Researcher: The target is a putative transcriptional regulator from Fervidobacterium.

Target sequence: MWFVVDYHSPVPIYVQIKEKVKVLILSGKLKPGDFLPSIRTLAKDLGVNVNTVARAYRELELEGVIRAERGEGYTVVGLENAVHEKIKQQIITELESVLRRCKELKIDKSTVFSLVEKIYQQSTQSSHQYKEGENNGN

Starting nanobody, numbered sequentially: QVQLQESGGGLVQPGGSLRLSCAASGTTFSELDLGWYRQAPGKERELVASITPKDYIIYAESVEGRFTISRDNVKNTLYLQMNSLKPEDTAMYYCRDVLSGSWGQGTQVTVSS

Co-folded model of the target and the binder:
């Protein structure tokens, strides 16, 4: 899993987990048929109570986003196209709000375009090796 | 390891009622996070209702208002009261311990005229 939770956010942790899973599906990083981590594994990785992860998974099940398998574990079902469009529309609305504030503060349009190019040039990782950042403490 | 055994399935006409039971053993029942699932022929297993140790209850939209999940911590038994049954409720019904992922063997519910 490529996400962390924010303990300082007013958003409940189980809601954050649900949203992060949906974003991974929307971005294609989780595909239909993929297994999610077990409840215990994810709880350990995120440093949260198993009941918090169980709640998130149960709600995702009821929404039809994931499915409990006959063995152990859960697989991705997906998101309906209407849900995909709602999430994208919400993000576009937030972007418009931010851009209006940039205009009010007279932030140069070229600065905004440079940021867009920089972010879109950054590909998703999908690298084989992600663990090199082996720290050498001081 | 928790062990789960369902019972109470059967053949019923549309509009009828059944009560399913799931006996649990091998752990402290009152602390289990439990759910009822069903699987119709040729379809995937789906969550029908769940109940937490603190009695937080969730239902699938398709059964809300018709089905009632409950449990008896003295008898270590989970129940599903199914009223106003429809042919689309025909399925094998399973109980499950959410945290361990353990399943019961299932009990068949058949709704047909």
């Amino acid at each position: 899993m490529w996400f962390v939770v924010d303990y300082h956010s007013p958003v409940p942790i189980y809601v954050q987990i649900k949203e992060k899973v949906k974003v991974l599906i929307l971005s294609g990083k989780l595909k239909p048929g993929d297994f999610l981590p077990s409840i215990r594994t994810l709880a350990k990785d995120l440093g949260v109570n198993v009941n918090t992860v169980a709640r998130a998974y149960r709600e995702l099940e009821l929404e039809g986003v994931i499915r409990a398998e006959r063995g152990e574990g859960y697989t991705v079902v997906g998101l309906e196209n209407a849900v995909h469009e709602k999430i994208k529309q919400q993000i576009i609305t937030e972007l418009e709000s931010v851009l209006r504030r940039c205009k009010e503060l007279k932030i140069d349009k070229s600065t905004v375009f440079s940021l867009v190019e920089k972010i879109y040039q950054q590909s998703t990782q999908s690298s084989h090796q992600y663990k090199e950042g082996e720290n050498n403490g001081n | 390891q928790v062990q789960l055994q369902e019972s109470g399935g059967g053949l019923v006409q549309p509009g009828g009622s059944l009560r399913l039971s799931c006996a649990a053993s091998g752990t402290t029942f009152s602390e289990l996070d439990l759910g009822w699932y069903r699987q119709a022929p040729g379809k995937e297993r789906e969550l029908v209702a769940s109940i937490t140790p603190k009695d937080y209850i969730i239902y699938a939209e398709s059964v809300e208002g018709r089905f009632t999940i409950s449990r008896d911590n003295v008898k270590n038994t989970l129940y599903l009261q199914m009223n106003s049954l429809k042919p689309e409720d025909t399925a094998m019904y399973y109980c499950r311990d959410v945290l361990s992922g353990s399943w019961g063997q299932g009990t068949q519910v058949t709704v047909s005229s």

All structures and outcomes here are predicted by a model, and none is measured.

What does S to I at position 50, in the binder's CDR2, do?

Modeller: It is predicted to be damaging. Serine hydrogen-bonds to target R58 and rests against it, whereas the mutant cannot be placed reliably. Isoleucine lacks the hydroxyl and may crowd the arginine. The starting design remains the incumbent.

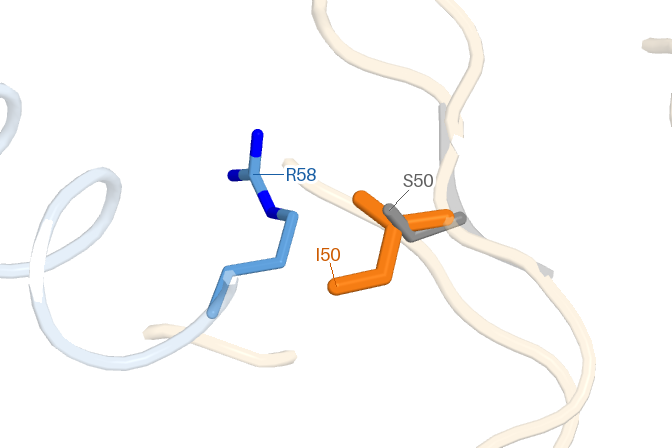
S to I at position 50, overlaid on the earlier pose, with the old side chain gray, the new one orange and target R58 blue. Here and below, any dashes link polar atoms that lie close in one sampled model; the text follows the consensus of the predictions, so the two can differ.

Researcher: And Y to D at position 56, also in CDR2?

Modeller: Computed binding goes up, making this the incumbent. Tyrosine only grazes target R55 and E59, and aspartate has no steady partner, so contacts do not explain the gain. Negative charge may suit the nearby target arginines.

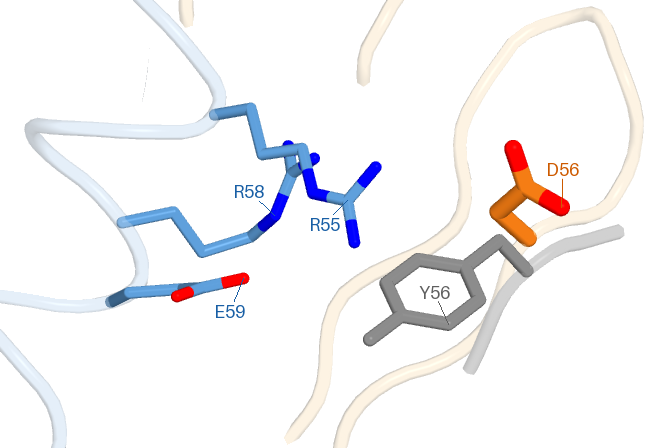
Y to D at position 56, with target R55, R58 and E59.

Researcher: What about R to M at position 96, in CDR3?

Modeller: That mutant is far less likely to bind, by the model. Binder R96 lies against target Y74 and hydrogen-bonds to it. Methionine keeps a long side chain but cannot donate that bond, which may be why no convincing complex emerges.

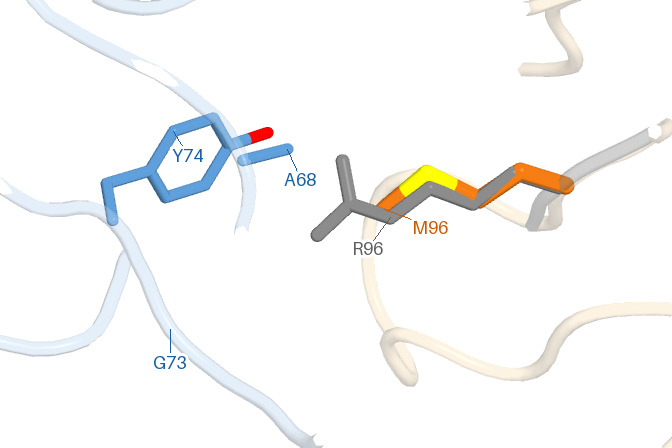
R to M at position 96, overlaid on the earlier pose beside target A68, G73 and Y74.

Researcher: Take D to R at position 33 in CDR1, T to V at position 52 in CDR2, and S to F at position 100 in CDR3.

Modeller: Computed binding drops sharply, and the binder's placement becomes uncertain. Binder D33 forms a salt bridge with target R58, while binder T52 and S100 merely brush target R58 and R40, respectively. Setting arginine against arginine is a plausible cause, though the edits are not separated.

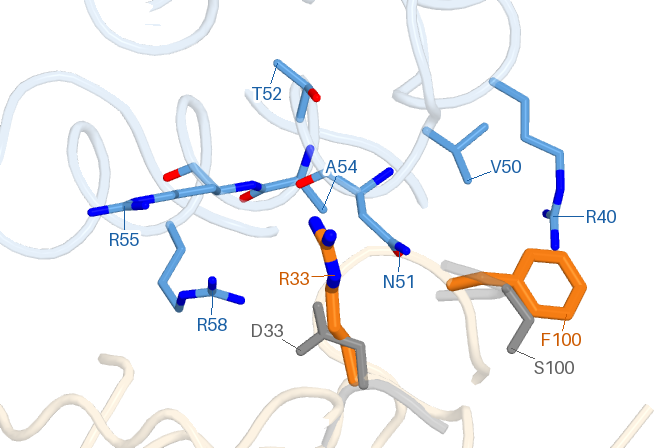
D to R at position 33 and S to F at position 100, overlaid on the earlier pose near target R40, A54 and R58.

Researcher: How about T to I at position 28, in CDR1, with D to Y at position 56?

Modeller: The pair is inferior by the score, so binder D56 stays. Position 28 has no steady target contact with either residue. The restored tyrosine hydrogen-bonds to target R55 and leans on it, so added contacts need not mean a better design. This agrees with the earlier preference for aspartate.

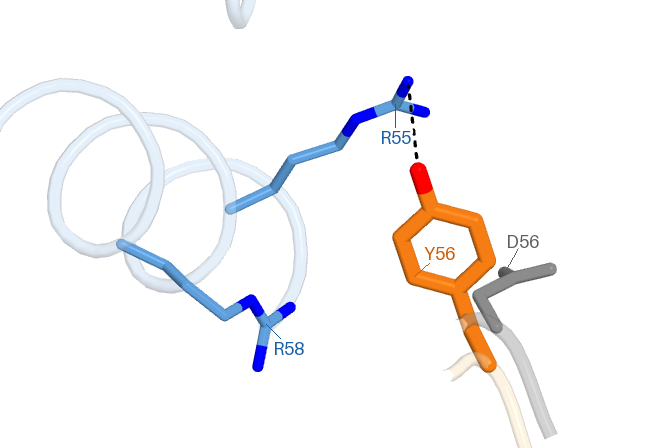
D to Y at position 56, with target R55 and R58.

Researcher: What of D to S at position 33, S to I at position 50 and R to P at position 96?

Modeller: They are predicted to be severely damaging, with no dependable bound arrangement. The incumbent's side chains here supply a salt bridge and a hydrogen bond to target R58, plus the bond to target Y74. Isoleucine 50 is already unfavorable alone, and proline may also distort CDR3.

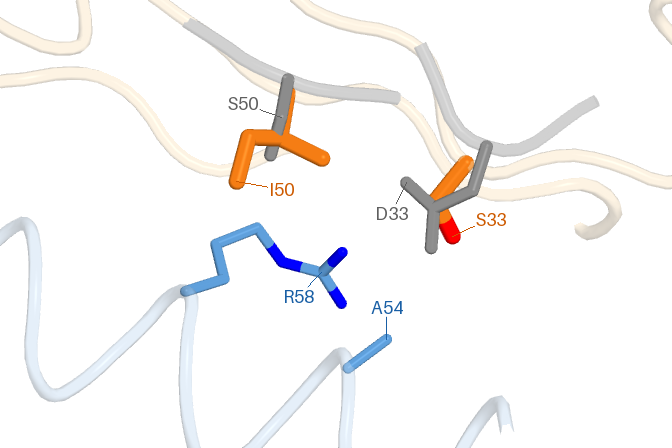
D to S at position 33 and S to I at position 50, overlaid on the earlier pose by target A54 and R58.

Researcher: And D to R at position 33 with I to P at position 58, in CDR2?

Modeller: This is far inferior by the score, and the model finds no clear fit. Binder I58 sits against target R58 and L62. Proline could disturb that stretch of backbone, while arginine 33 could repel target R58, the aspartate's former partner.

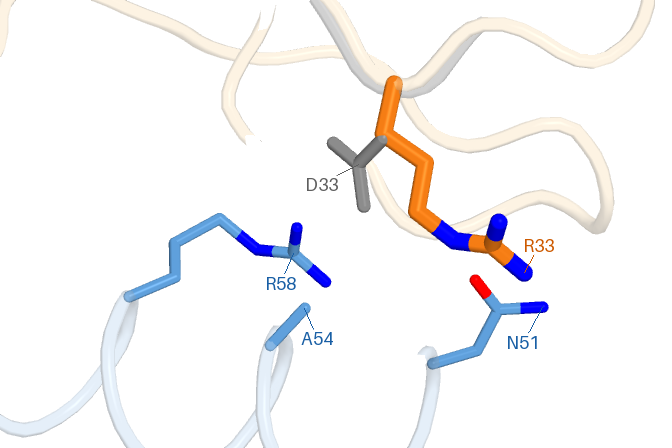
D to R at position 33, overlaid on the earlier pose near target N51, A54 and R58.

Researcher: What happens with S to Y at position 50 and T to E at position 52?

Modeller: Computed binding falls steeply, leaving the complex unresolved. Binder S50 hydrogen-bonds to target R58, which binder T52 only skims. Glutamate's charge should suit arginine, so I suspect tyrosine's bulk, but neither edit is isolated.

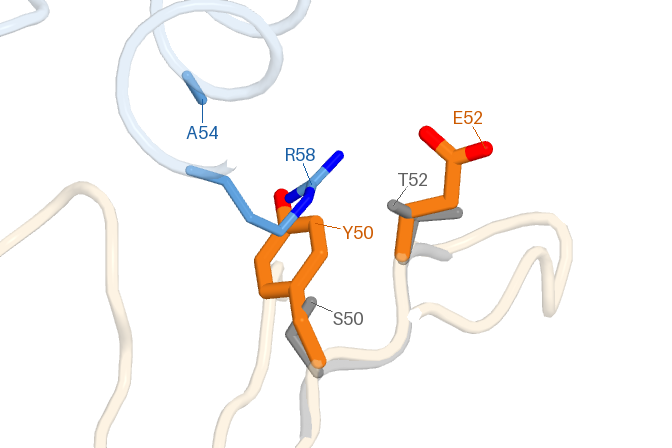
S to Y at position 50 and T to E at position 52, overlaid on the earlier pose by target A54 and R58.

Researcher: And D to W at position 33 alone?

Modeller: By the model, binding becomes much less likely, with no trustworthy placement. Tryptophan cannot make the salt bridge to target R58, and its large ring may not fit. Lost charge and added bulk cannot be told apart here.

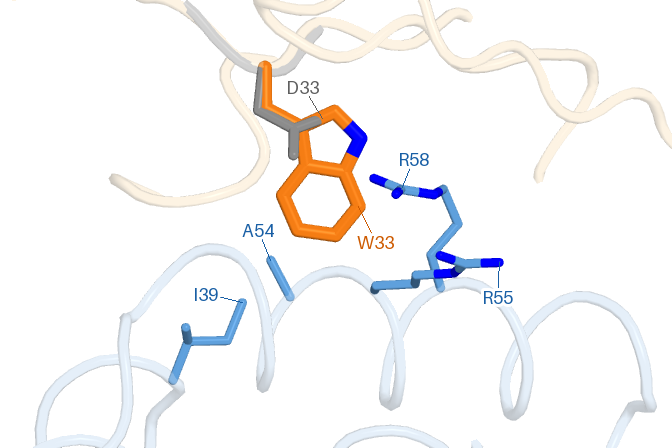
D to W at position 33, overlaid on the earlier pose among target I39, A54, R55 and R58.

Researcher: Consider D to Y at position 33, S to E at position 50 and I to Y at position 58.

Modeller: That combination is predicted to be very damaging. All three original residues engage target R58, through a salt bridge, a hydrogen bond and packing, respectively. Enlarging them together probably crowds the arginine, though the mutant's structure is too uncertain to show it.

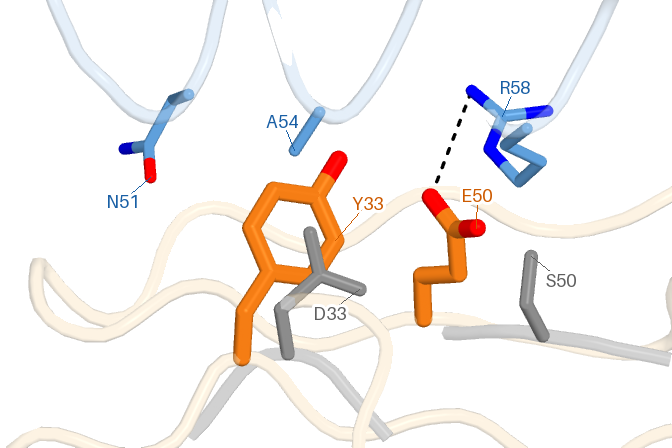
D to Y at position 33 and S to E at position 50, with target N51, A54 and R58.

Researcher: What about V to I at position 98 and S to D at position 100, both in CDR3?

Modeller: The mutant is superior by the score and becomes the incumbent. Valine hardly reaches target I39, A54 and Y74, while the larger isoleucine presses against target R58. Aspartate turns a glancing contact with target R40 into a salt bridge. Either could account for the gain, which comes although binder I58 loses contact with target R58 and binder L99 loses its backbone hydrogen bond to target R40.

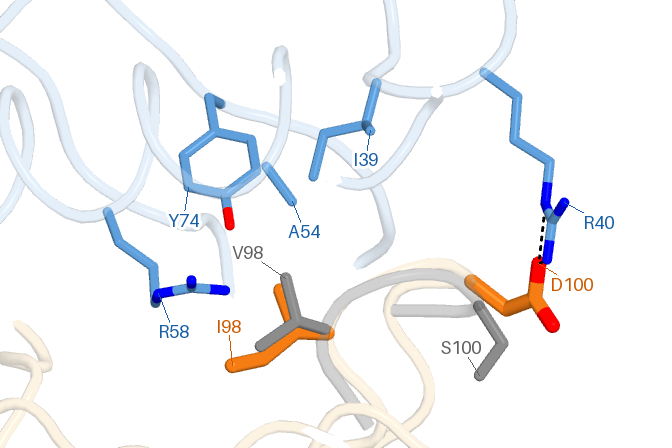
V to I at position 98 and S to D at position 100, with target I39, R40, A54, R58 and Y74.

Researcher: Then Y to E at position 59 in CDR2, I to M at position 98 and D to Y at position 100?

Modeller: Computed binding goes down a long way. Position 59 still grazes target L62, methionine still meets target R58, and binder S50 and I58 gain packing against that arginine. Tyrosine 100 touches and hydrogen-bonds to target R40 but gives up the salt bridge. That loss is a reasonable suspect, without clearing the other edits.

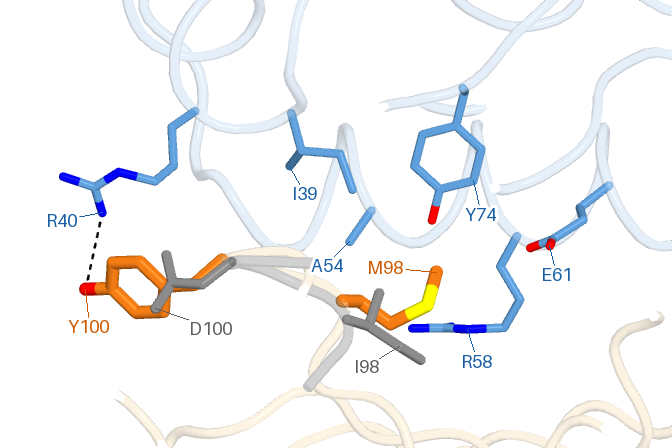
I to M at position 98 and D to Y at position 100, with target residues including R40 and R58.

Researcher: How do D to Q at position 33, L to Q at position 99 in CDR3, and D to K at position 100 fare?

Modeller: They are much inferior by the score, and no reliable complex appears. The edits remove the acids paired with target R58 and R40, and make the residue touching target I39 polar. Lysine may also repel target R40.

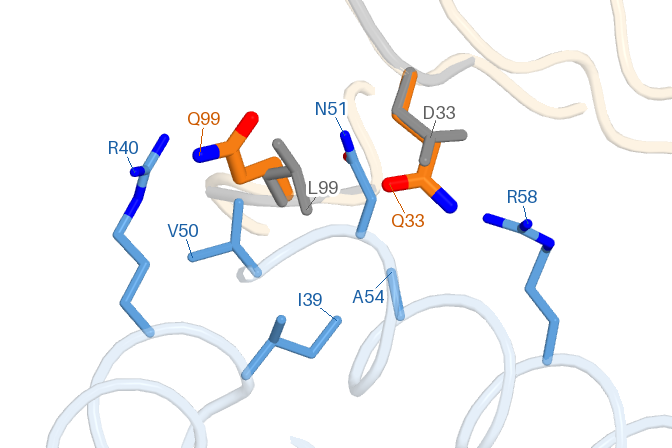
L to Q at position 99 and D to Q at position 33, overlaid on the earlier pose near target I39, R40 and R58.

Researcher: And T to D at position 52 with I to L at position 58?

Modeller: These are predicted to be advantageous, and both carry forward. Aspartate replaces a faint contact with target R58 by a salt bridge. Leucine, branched differently from isoleucine, keeps contact with target L62 and also reaches target R58. Charge, shape or both may help.

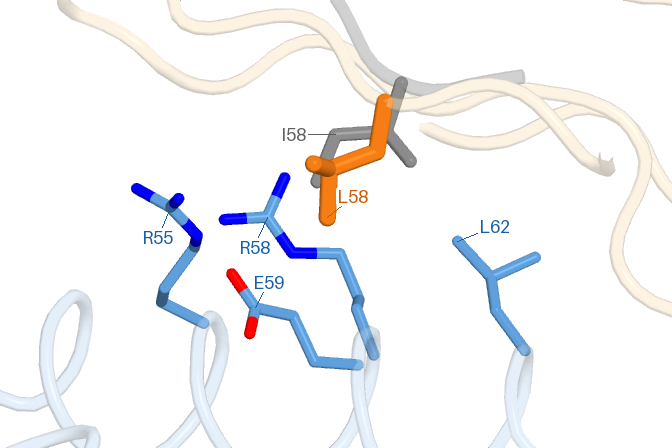
I to L at position 58, with target R55, R58, E59 and L62.

Researcher: What follows from L to I at position 58, R to P at position 96 and D to S at position 100?

Modeller: The model rates this mutant far less likely to bind and cannot settle its position. It removes the side chains bonded to target Y74 and R40, and reshapes the one against target R58 and L62. Losing binder R96 probably contributes, given the methionine result.

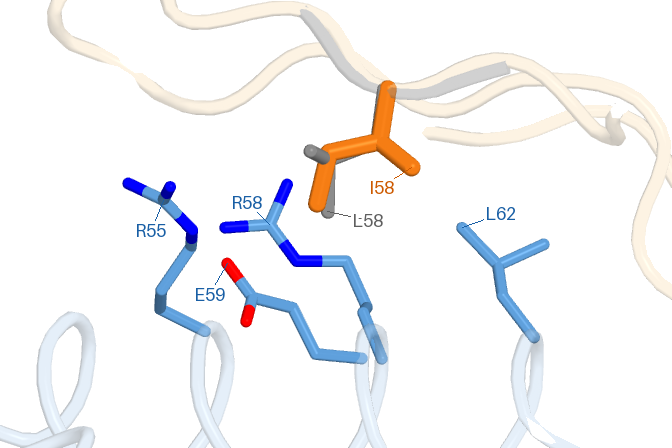
L to I at position 58, overlaid on the earlier pose beside target R55, R58, E59 and L62.

Researcher: Take D to T at position 33, K to D at position 54 in CDR2, and L to I at position 99.

Modeller: Computed binding rises, giving a new incumbent. Threonine trades the salt bridge with target R58 for a hydrogen bond to target N51, perhaps affordable now that binder D52 is available to the arginine. Isoleucine 99 keeps leucine's contact with target V50 and adds target I39 and R40. Position 54 has no steady contact either way. Elsewhere, binder S50 gains packing against target R58, while binder D56 settles against target R55 and gains a backbone hydrogen bond to target R58. No single edit can take the credit.

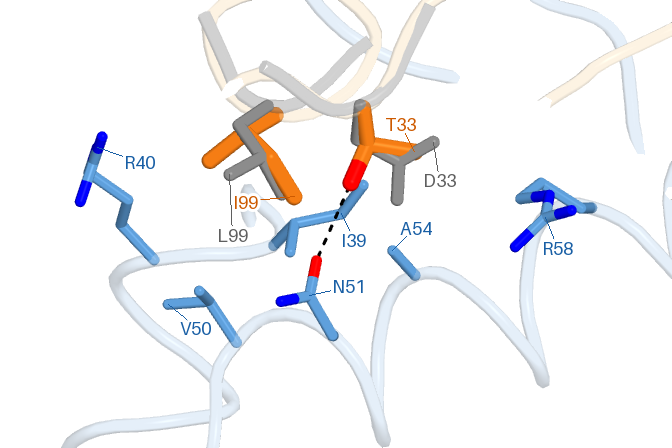
L to I at position 99 and D to T at position 33, with target I39, R40, V50, N51 and R58.

Researcher: What about D to F at position 56 and L to E at position 58?

Modeller: The pair is predicted to be damaging. Phenylalanine still touches target R55 but loses the salt bridges aspartate now makes with target R55 and R58, along with the backbone bond. Glutamate pairs with target R58, yet gives up leucine's packing against target R55, R58 and L62 and approaches the like-charged target E59. The new bridge apparently does not cover those costs.

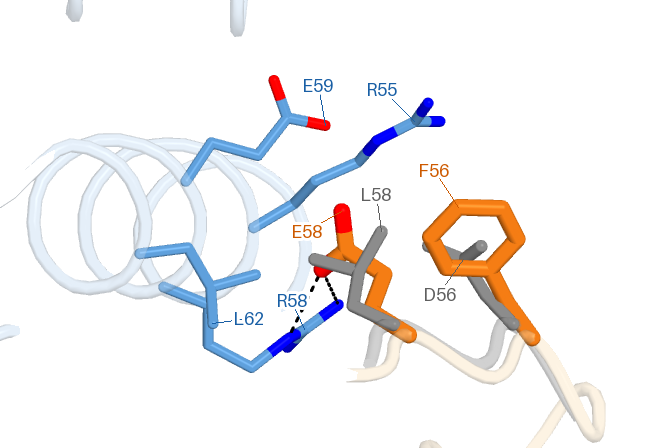
L to E at position 58 and D to F at position 56, with target R55, R58, E59 and L62.

Researcher: And R to D at position 96?

Modeller: By the score it is far inferior to the incumbent. The short aspartate has no steady target contact, losing arginine's hydrogen bond and packing with target Y74. Binder S50 and D56 also lose interactions with target R58. New contacts appear, including a salt bridge from binder E44 to target R67, suggesting that the interface shifts without making up the loss.

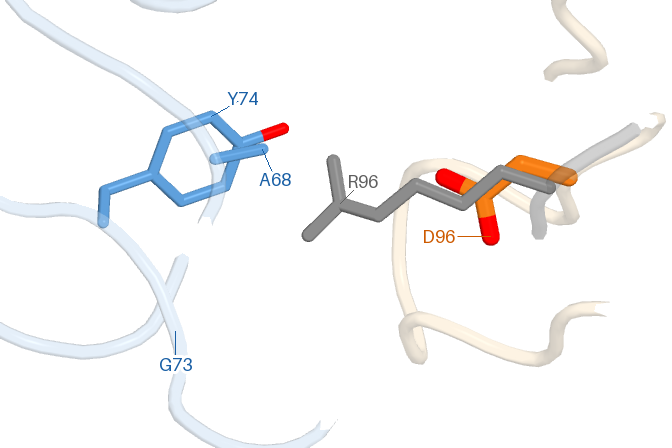
R to D at position 96, with target A68, G73 and Y74.

Researcher: Which design is best overall?

Modeller: The incumbent, whose new residues are T33, D52, D54, D56, L58, I98, I99 and D100. It is far superior to the start by the score, and its interface is predicted with confidence.

Final sequence: QVQLQESGGGLVQPGGSLRLSCAASGTTFSELTLGWYRQAPGKERELVASIDPDDDILYAESVEGRFTISRDNVKNTLYLQMNSLKPEDTAMYYCRDIIDGSWGQGTQVTVSS

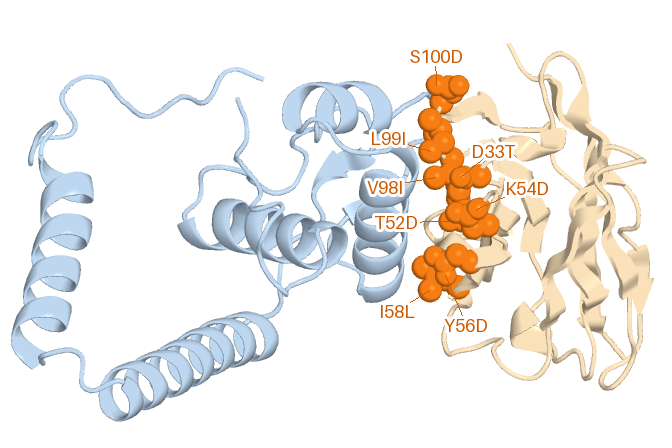
The final complex, with the target pale blue, the binder pale orange and side chains that differ from the start as orange spheres.

Researcher: So what does this target want from a binder?

Modeller: The predictions favor aspartates facing its arginines: binder D52 and D56 at target R58, D56 also at target R55, and binder D100 at target R40. Beside them, they favor branched hydrophobic residues, with binder L58 and I98 against target R58 and binder I99 against target I39 and V50. Most of these arrive in combinations, so their individual worth is uncertain.

They also favor keeping binder R96 against target Y74, and small polar residues at binder positions 33 and 50. The unedited framework adds contacts, with binder Y37 and L47 around target E61, and binder W103 hydrogen-bonding to the target backbone from E69 to G71.

The predictions argue against replacing R96, adding bulk at 33 or 50, or trading the aspartates at 56 and 100 for aromatics. Mutants with positive charge at 33 or 100, proline at 58 or 96, or an acid at 58 near target E59 also fare poorly, though always alongside other edits.